Mutations in a minibinder against a bacterial PIN domain nuclease

A histidine on a loop between helices marks the site on this target, a bacterial PIN domain nuclease. The binder is a helical miniprotein of 94 residues. All structures here are computed, and each change in binding reflects how a predictive model rates the variant's interface, with nothing measured.

Target sequence: MANADQFYADPSALLKLYLHQPQSRAMATWRARLTGPLAVTPHGRVELINGLALAVHRGWLPEAGYRAALAALDDDFEQGRYAPADLLWRAVLKRAADFSRLHTPGLGTRSLDVLHVASALELGLKRFVTFDDRQGRLAAAAGLKVIVPAA

Starting binder: MDEVWDKADKIYDIIKKVKKEGRPITKEEREKLKELFKSLVKDLEKLEKEKKEAKKKSKDGAPYELLDAIRILKSIAIYFLHYLVNQEKEEKKQ

Modelled complex:
Amino acid sequence: MANADQFYADPSALLKLYLHQPQSRAMATWRARLTGPLAVTPHGRVELINGLALAVHRGWLPEAGYRAALAALDDDFEQGRYAPADLLWRAVLKRAADFSRLHTPGLGTRSLDVLHVASALELGLKRFVTFDDRQGRLAAAAGLKVIVPAA
Amino acid sequence: MDEVWDKADKIYDIIKKVKKEGRPITKEEREKLKELFKSLVKDLEKLEKEKKEAKKKSKDGAPYELLDAIRILKSIAIYFLHYLVNQEKEEKKQ
């Protein structure tokens, strides 16, 4: 069983652990193979909360489900399933700008996709977990090992 | 467990298709969804029992696989109940 401290998981992948989506089984199976906390940055936590709130807005998550998912997310921080990961934001933003300059013309990655890859590098994490093809290509170009969870 | 995930995925696929097509569910879809939902609820009850038993046998608690599965499967079950109630309300108001 591998330690989770080597992985940076894109928040949209983590969201699949709280809200049923087509790849939720794959994500849950992958998570079960790991021990220890996954790093979650402050902006990653914001994206998780916002993703659940957007599911409410879009009609995929009723109020009871939303409250349950938010409680589960808070519990995962309390129980140490996630490790809050602080960043040197000036360094992260500079690296994200450099990656945008260098790679986005060819890859079409959006700013938040780039920001997560930059965050992973600034944390010294070597493995990047995503289901997004464009973000995965950026992560690979940046020297990260891309993990696409499978059941 | 494979069958449990397949049921949840099928519920999701049917509702997503109906929402994409911008129409109410058909009677056939409603009956299929109700049957999948009933079966999924039985599976969830069994998984909750397994979680409680695992917690009794270990101070480390239930395996993450059970924890995640229950959370995810409950989300689609709750969604289906809400979806069905809203569909019935819309039909009666028209």
């Amino acid at each position: 069983m591998a330690n989770a401290d080597q992985f940076y998981a894109d928040p949209s992948a983590l969201l699949k652990l709280y809200l049923h989506q087509p790849q939720s089984r794959a994500m849950a199976t992958w998570r079960a193979r790991l021990t220890g906390p996954l790093a979650v940055t402050p902006h990653g936590r914001v994206e998780l909360i916002n993703g659940l709130a957007l599911a409410v807005h879009r009609g995929w998550l009723p109020e009871a489900g939303y409250r349950a998912a938010l409680a589960a997310l808070d519990d995962d921080f309390e129980q140490g399933r996630y490790a809050p990961a602080d960043l040197l934001w000036r360094a992260v933003l500079k690296r994200a700008a450099d990656f945008s300059r260098l790679h986005t013309p060819g890859l079409g990655t959006r700013s938040l996709d780039v920001l997560h890859v930059a965050s992973a590098l600034e944390l010294g994490l070597k493995r990047f977990v995503t289901f997004d093809d464009r973000q995965g290509r950026l992560a690979a170009a940046a020297g990260l090992k891309v993990i696409v969870p499978a059941a | 467990m494979d069958e449990v995930w397949d049921k949840a995925d099928k519920i999701y696929d049917i509702i997503k298709k109906v929402k994409k097509e911008g129409r109410p569910i058909t009677k056939e879809e409603r009956e299929k969804l109700k049957e999948l939902f009933k079966s999924l609820v039985k599976d969830l009850e069994k998984l909750e029992k397994e979680k409680k038993e695992a917690k009794k046998k270990s101070k480390d608690g239930a395996p993450y696989e059970l924890l995640d599965a229950i959370r995810i499967l409950k989300s689609i079950a709750i969604y289906f109940l809400h979806y069905l109630v809203n569909q019935e309300k819309e039909e009666k108001k028209q």

That histidine, target H20, meets binder D9 and Y12 from helix 1 and I72, S75 and I76 from helix 3. Binder W5 and Y64 lie against the target helix running from S24 to A32, while binder I78, Y79 and H82 reach the loop around target W60 and P62. Each round mutates the parent, meaning the best design so far.

Round 1 changes I to R at position 78, a helix 3 residue resting on target P62 and G65. In the prediction, the binder performs like the parent. The arginine only grazes target P62, G65 and A68 and finds no acidic partner, so its charge probably adds little. The parent stays.

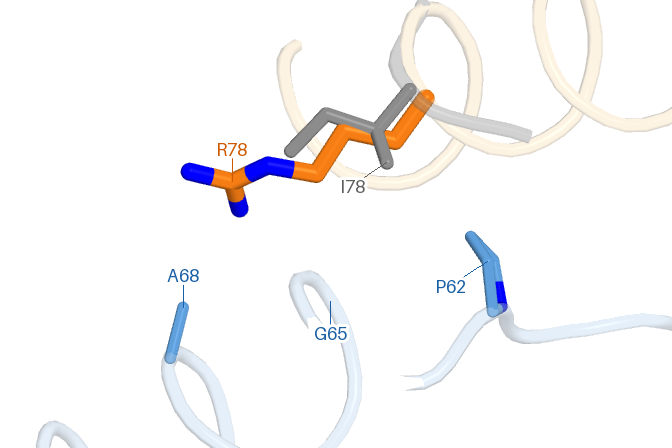
I to R at position 78, with the old side chain gray, the new one orange and target P62, G65 and A68 blue. The close-ups each come from a single predicted structure, whose polar contacts are dashed; the text counts only contacts that most of the models share.

Round 2 changes I to E at position 72, where helix 3 fits against target L17, H20 and S24. The mutation sharply lowers predicted affinity and is dropped. The model cannot place this binder reliably, plausibly because a carboxylate is costly to bury where a hydrophobic side chain meets a leucine.

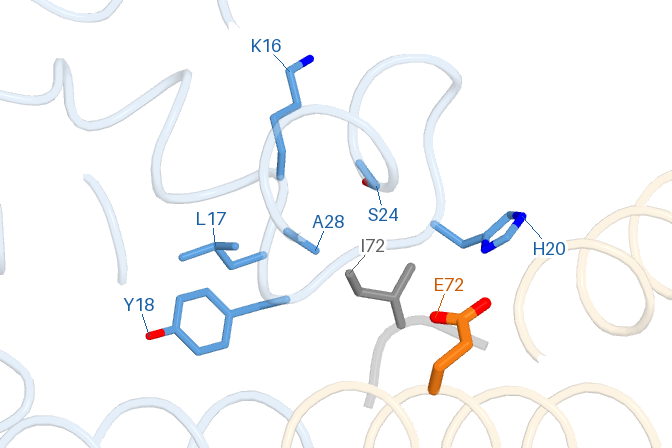
I to E at position 72, among target residues including L17, H20 and S24.

Round 3 changes I to D at position 78, again replacing the isoleucine on target P62 and G65. With aspartate in place, the binder is predicted to outbind the parent, and it becomes the new parent. D78 touches only target P62. Elsewhere, binder E65 gains contact with target A32 and binder Y79 with target G59, while binder R71 loses its salt bridge to target D75. A short side chain may let the helix settle differently, though the contacts give no clear explanation.

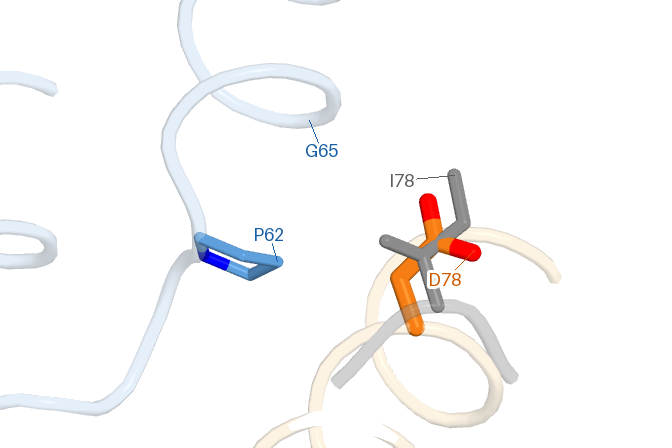
I to D at position 78, beside target P62 and G65.

Round 4 changes Y to G at position 64, a helix 3 tyrosine that leans on target R31 in the starting design and on target R81 in the parent. Where this mutation is made, predicted affinity falls steeply, so the tyrosine stays. No dependable binding geometry emerges. Glycine removes the ring and also tends to loosen helices, and either could be responsible.

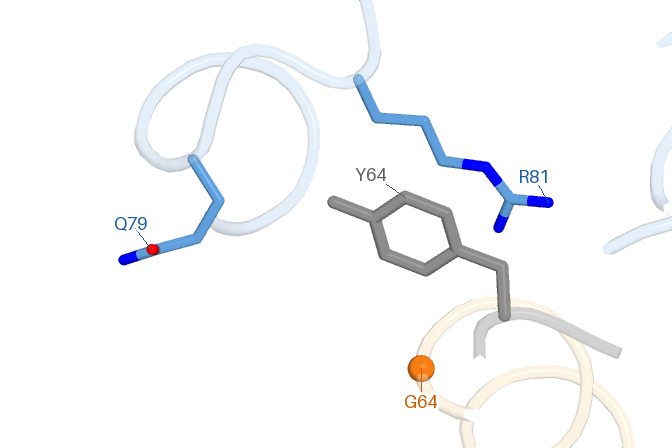
Y to G at position 64, overlaid on the parent's pose near target Q79 and R81.

Round 5 changes W to D at position 5, where helix 1 covers target S24, R25 and A28. As modelled, the binder badly underperforms the parent and is set aside. Its placement becomes uncertain. Aspartate could in principle pair with target R25, but that apparently cannot replace a broad aromatic surface.

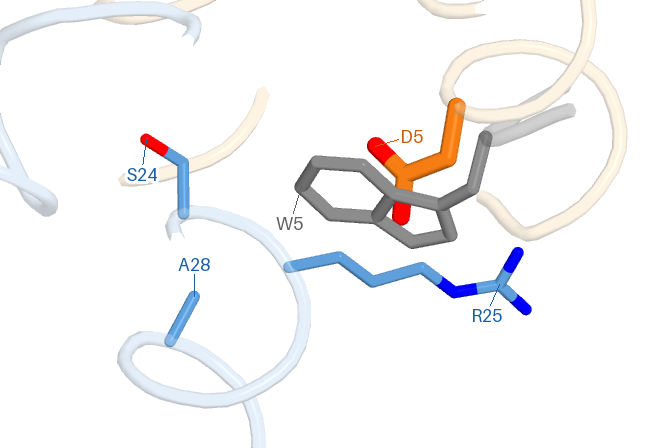
W to D at position 5, facing target S24, R25 and A28.

Round 6 changes Y to M at position 12, a helix 1 residue touching target H20, P22 and W60. This greatly lowers computed affinity and is not kept. Of those partners, methionine retains only H20. Binder K19 gains contacts with target G59 and W60, and binder Y64 hydrogen-bonds to target R31, but binder D68 loses its salt bridge to target R81. A flexible chain seems a poor substitute for the ring between these loops.

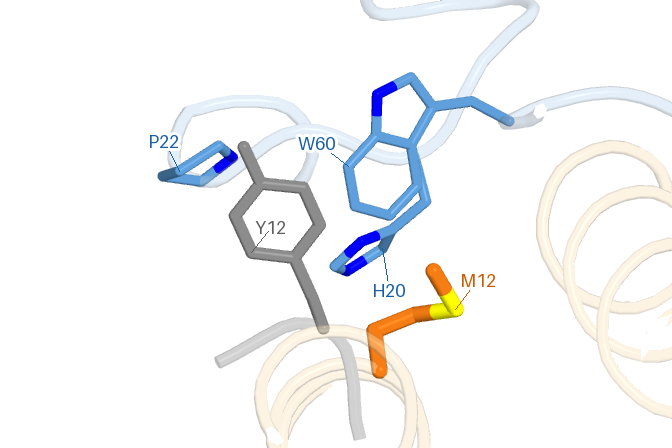
Y to M at position 12, with target H20, P22 and W60.

Round 7 changes E to K at position 65, on helix 3 against target A32. With lysine in place, the modelled binder appears to match the parent, which stays. K65 merely brushes the alanine, binder L67 meets target R81, and binder Y79 leaves target G59. Neither charge forms a salt bridge here, which may explain the tolerance.

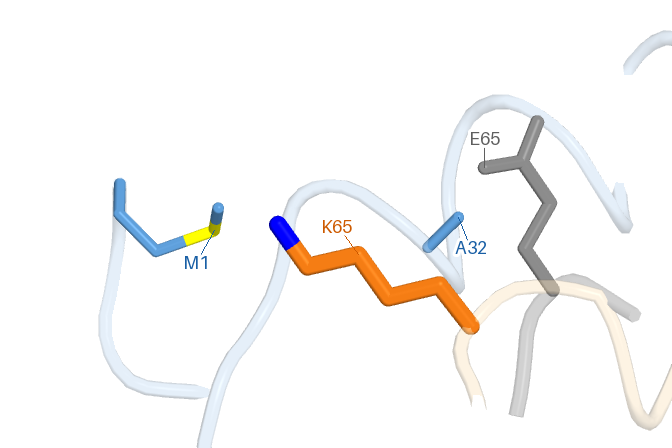
E to K at position 65, near target M1 and A32.

Round 8 changes Y to N at position 64, replacing the ring on target R81 with a small amide. Predicted affinity drops a long way, and the parent stands. The complex has no trustworthy arrangement, suggesting that hydrogen-bonding ability alone cannot substitute for tyrosine.

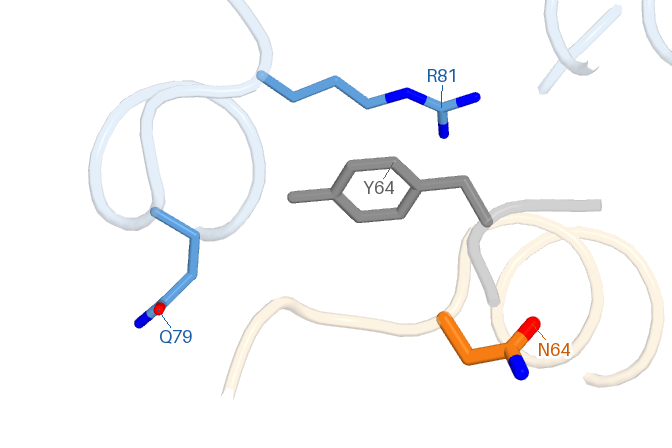
Y to N at position 64, overlaid on the parent's pose near target Q79 and R81.

Round 9 changes Y to I at position 64, offering target R81 a branched hydrocarbon instead of the ring. The binder is predicted to fall far short of the parent and is discarded. Again the model finds no convincing fit. Together with glycine and asparagine, this points to a need for tyrosine's reach and flat face, which suits an arginine partner.

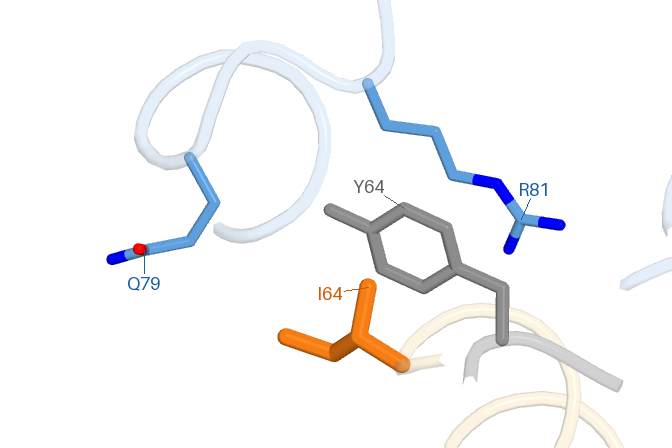
Y to I at position 64, overlaid on the parent's pose near target Q79 and R81.

Round 10 changes W to F at position 5 and Y to Q at position 79. The tryptophan covers target S24, R25 and A28, and the tyrosine lies on target G59 and W60. The pair raises predicted affinity, and both carry forward. F5 keeps a ring on target R25, while binder Q79 touches target W60 and hydrogen-bonds to the backbone of target H20. Binder I15 and K19 also reach target W60, and binder R71 regains its salt bridge to target D75. The new hydrogen bond may help, but neither mutation is tested alone.

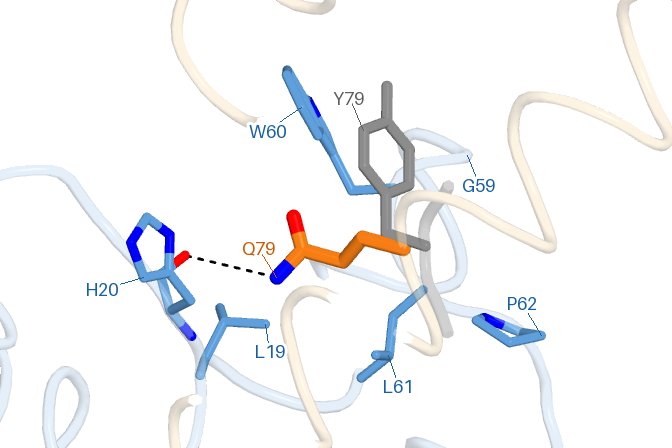
Y to Q at position 79, among target residues including H20, G59 and W60.

Round 11 changes E to A at position 91, a helix 3 residue with no lasting target contact. With alanine in place, the binder is expected to match the parent, which is retained. The alanine also stays clear of the target, probably leaving the interface undisturbed.

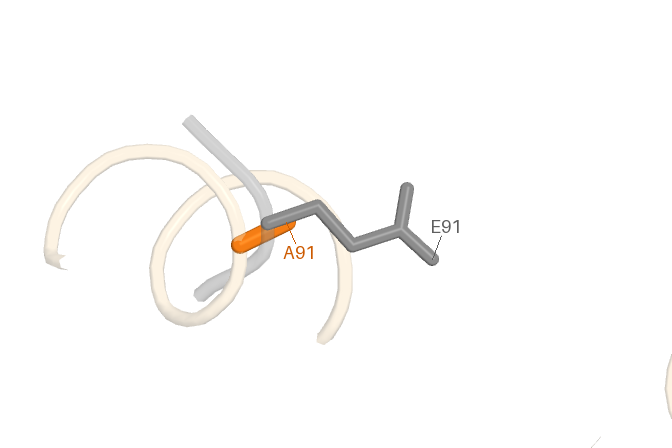
E to A at position 91, with no target residue close enough to draw.

Round 12 changes Y to L at position 12, where the ring still spans target H20, P22 and W60. Computed affinity falls heavily, so tyrosine remains. Leucine touches target H20, Q21 and P22 but misses W60, and binder D68 comes away from target L17. As with methionine, hydrophobicity seems insufficient without tyrosine's shape or hydroxyl.

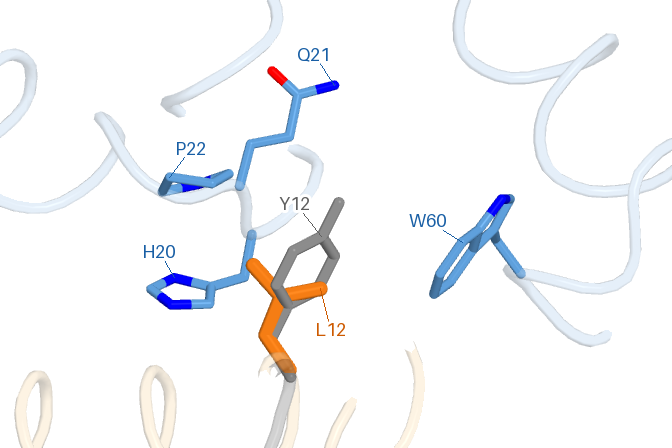
Y to L at position 12, with target H20, Q21, P22 and W60.

Round 13 changes D to E at position 43, on helix 2 and outside the interface. The modelled binder performs like the parent and is not adopted. Glutamate keeps the charge and likewise finds no target partner, which probably explains the result.

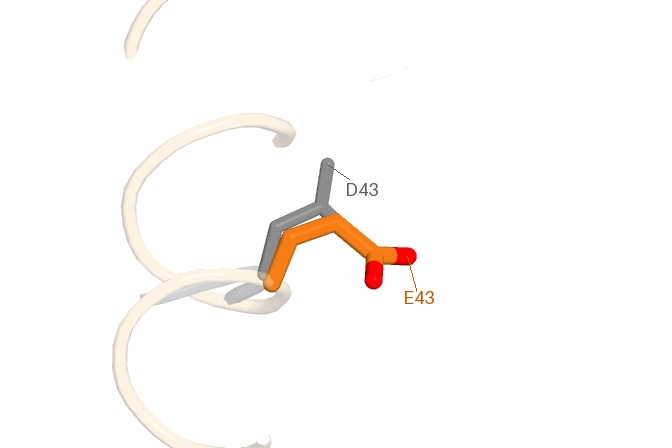
D to E at position 43, with no target residue in range.

Round 14 tries E to K at position 65 on the current parent, whose glutamate still touches target A32. The mutation leaves predicted affinity about the same and is not kept. This time lysine holds the contact with the alanine, again suggesting that charge matters little here.

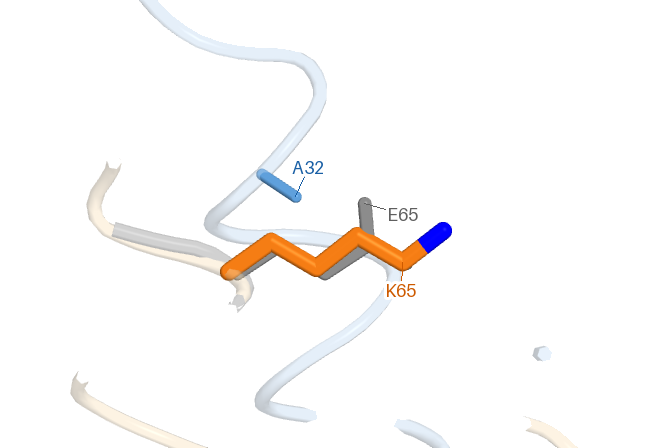
E to K at position 65, beside target A32.

Round 15 changes I to R at position 76, where helix 3 presses on target H20. With arginine in place, the binder is predicted to outbind the parent and replaces it. R76 still lies against the histidine and adds hydrogen bonds to its side chain and backbone. Binder A8 now meets target H20, binder H82 meets target G59, and binder R71 hydrogen-bonds to the backbone of target A72. Binder Y12 loses target H20, and both it and binder I15 lose target W60. Satisfying the histidine's polar groups probably outweighs these losses.

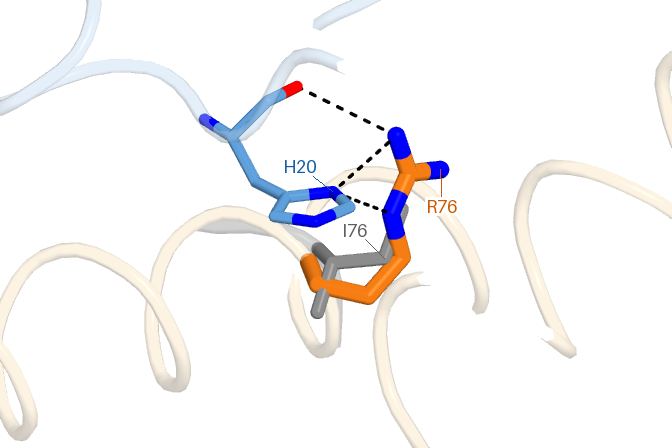
I to R at position 76, against target H20.

Round 16 changes G to K at position 61, in a binder loop with no persistent target contact. Where lysine is introduced, predicted affinity is roughly preserved, and the parent stays. The lysine skims target Q79, probably too lightly to help, and binder R71 loses its hydrogen bond to target A72.

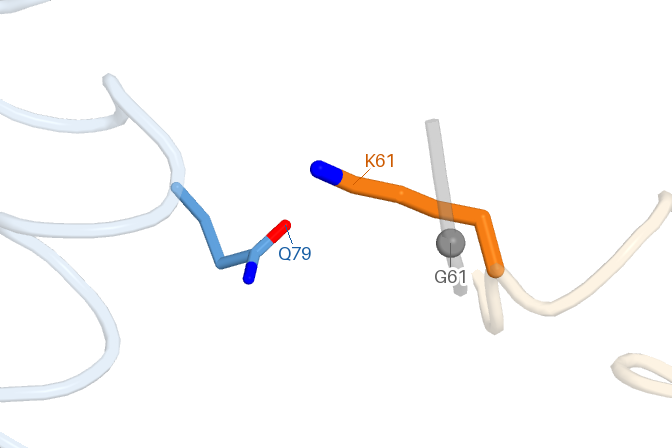
G to K at position 61, near target Q79.

Round 17 changes L to I at position 47, a helix 2 residue that does not engage the target. The binder performs like the parent in the model, so leucine is kept. Isoleucine makes no regular target contact either, and the similar side chain is presumably easy to accommodate.

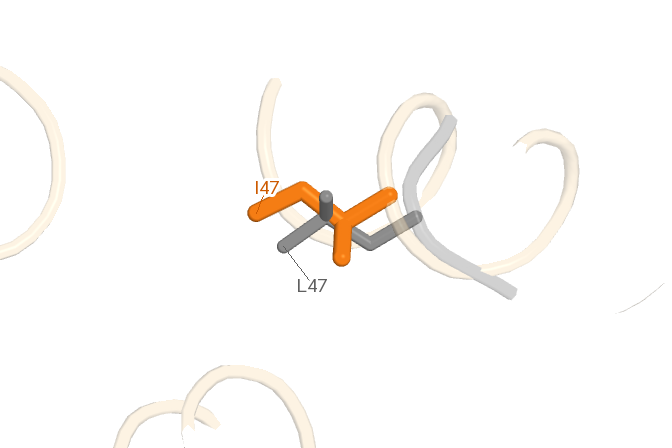
L to I at position 47, with no target residue near enough to show.

Round 18 changes S to N at position 75, where the serine touches target L19 and hydrogen-bonds to the backbone of target H20. This keeps predicted affinity about level, and serine stays. Asparagine preserves those contacts and adds packing and a backbone hydrogen bond with target Y18, while binder H82 loses target G59. The gains and losses may simply cancel.

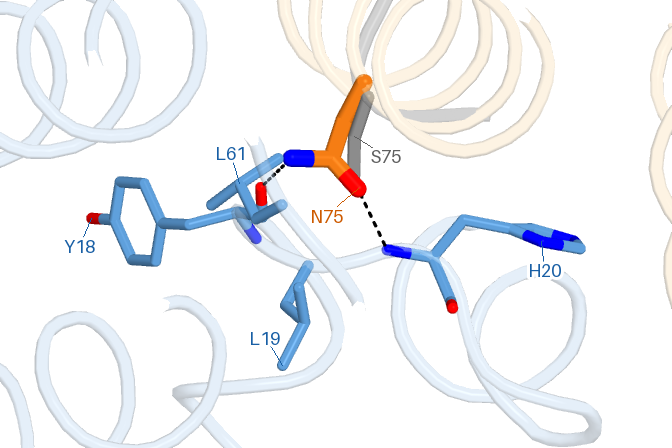
S to N at position 75, with target Y18, L19, H20 and L61.

The best design is the one from round 15, predicted to bind far better than the start. It carries W to F at position 5, I to R at position 76, I to D at position 78 and Y to Q at position 79.

Final binder: MDEVFDKADKIYDIIKKVKKEGRPITKEEREKLKELFKSLVKDLEKLEKEKKEAKKKSKDGAPYELLDAIRILKSRADQFLHYLVNQEKEEKKQ

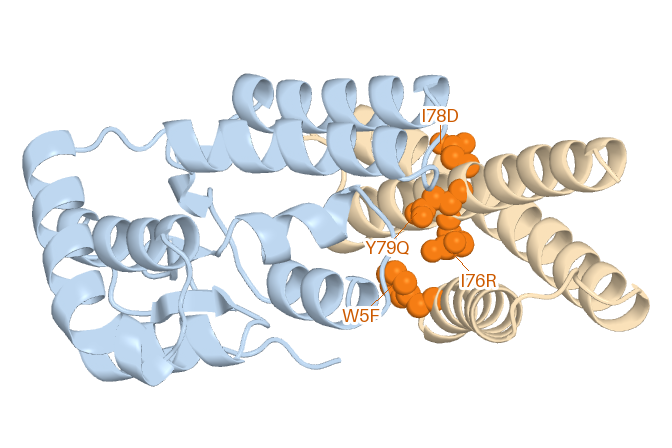
The whole final complex, with the target pale blue, the binder pale orange and side chains that differ from the start as orange spheres.

The predictions favor a binder that surrounds target H20 with hydrogen-bonding partners: binder D9 and R76 for its side chain, and S75, R76 and Q79 for its backbone. Around that polar center they favor hydrophobic I72 against target L17, an aromatic ring at position 5 against target R25, tyrosine at position 12 against target P22, and tyrosine at position 64 against target R31 and R81. Aspartate is preferred over isoleucine or arginine at position 78. Binder R71 pairs with target D75 and D76, although no mutation tests its importance.

The changes to avoid, according to the model, are acidic residues at positions 5 and 72 and the replacement of either tyrosine with a smaller, nonaromatic side chain. Reversing the charge at position 65, using asparagine at position 75 and altering positions 43, 47, 61 and 91 outside the main interface bring no clear predicted benefit.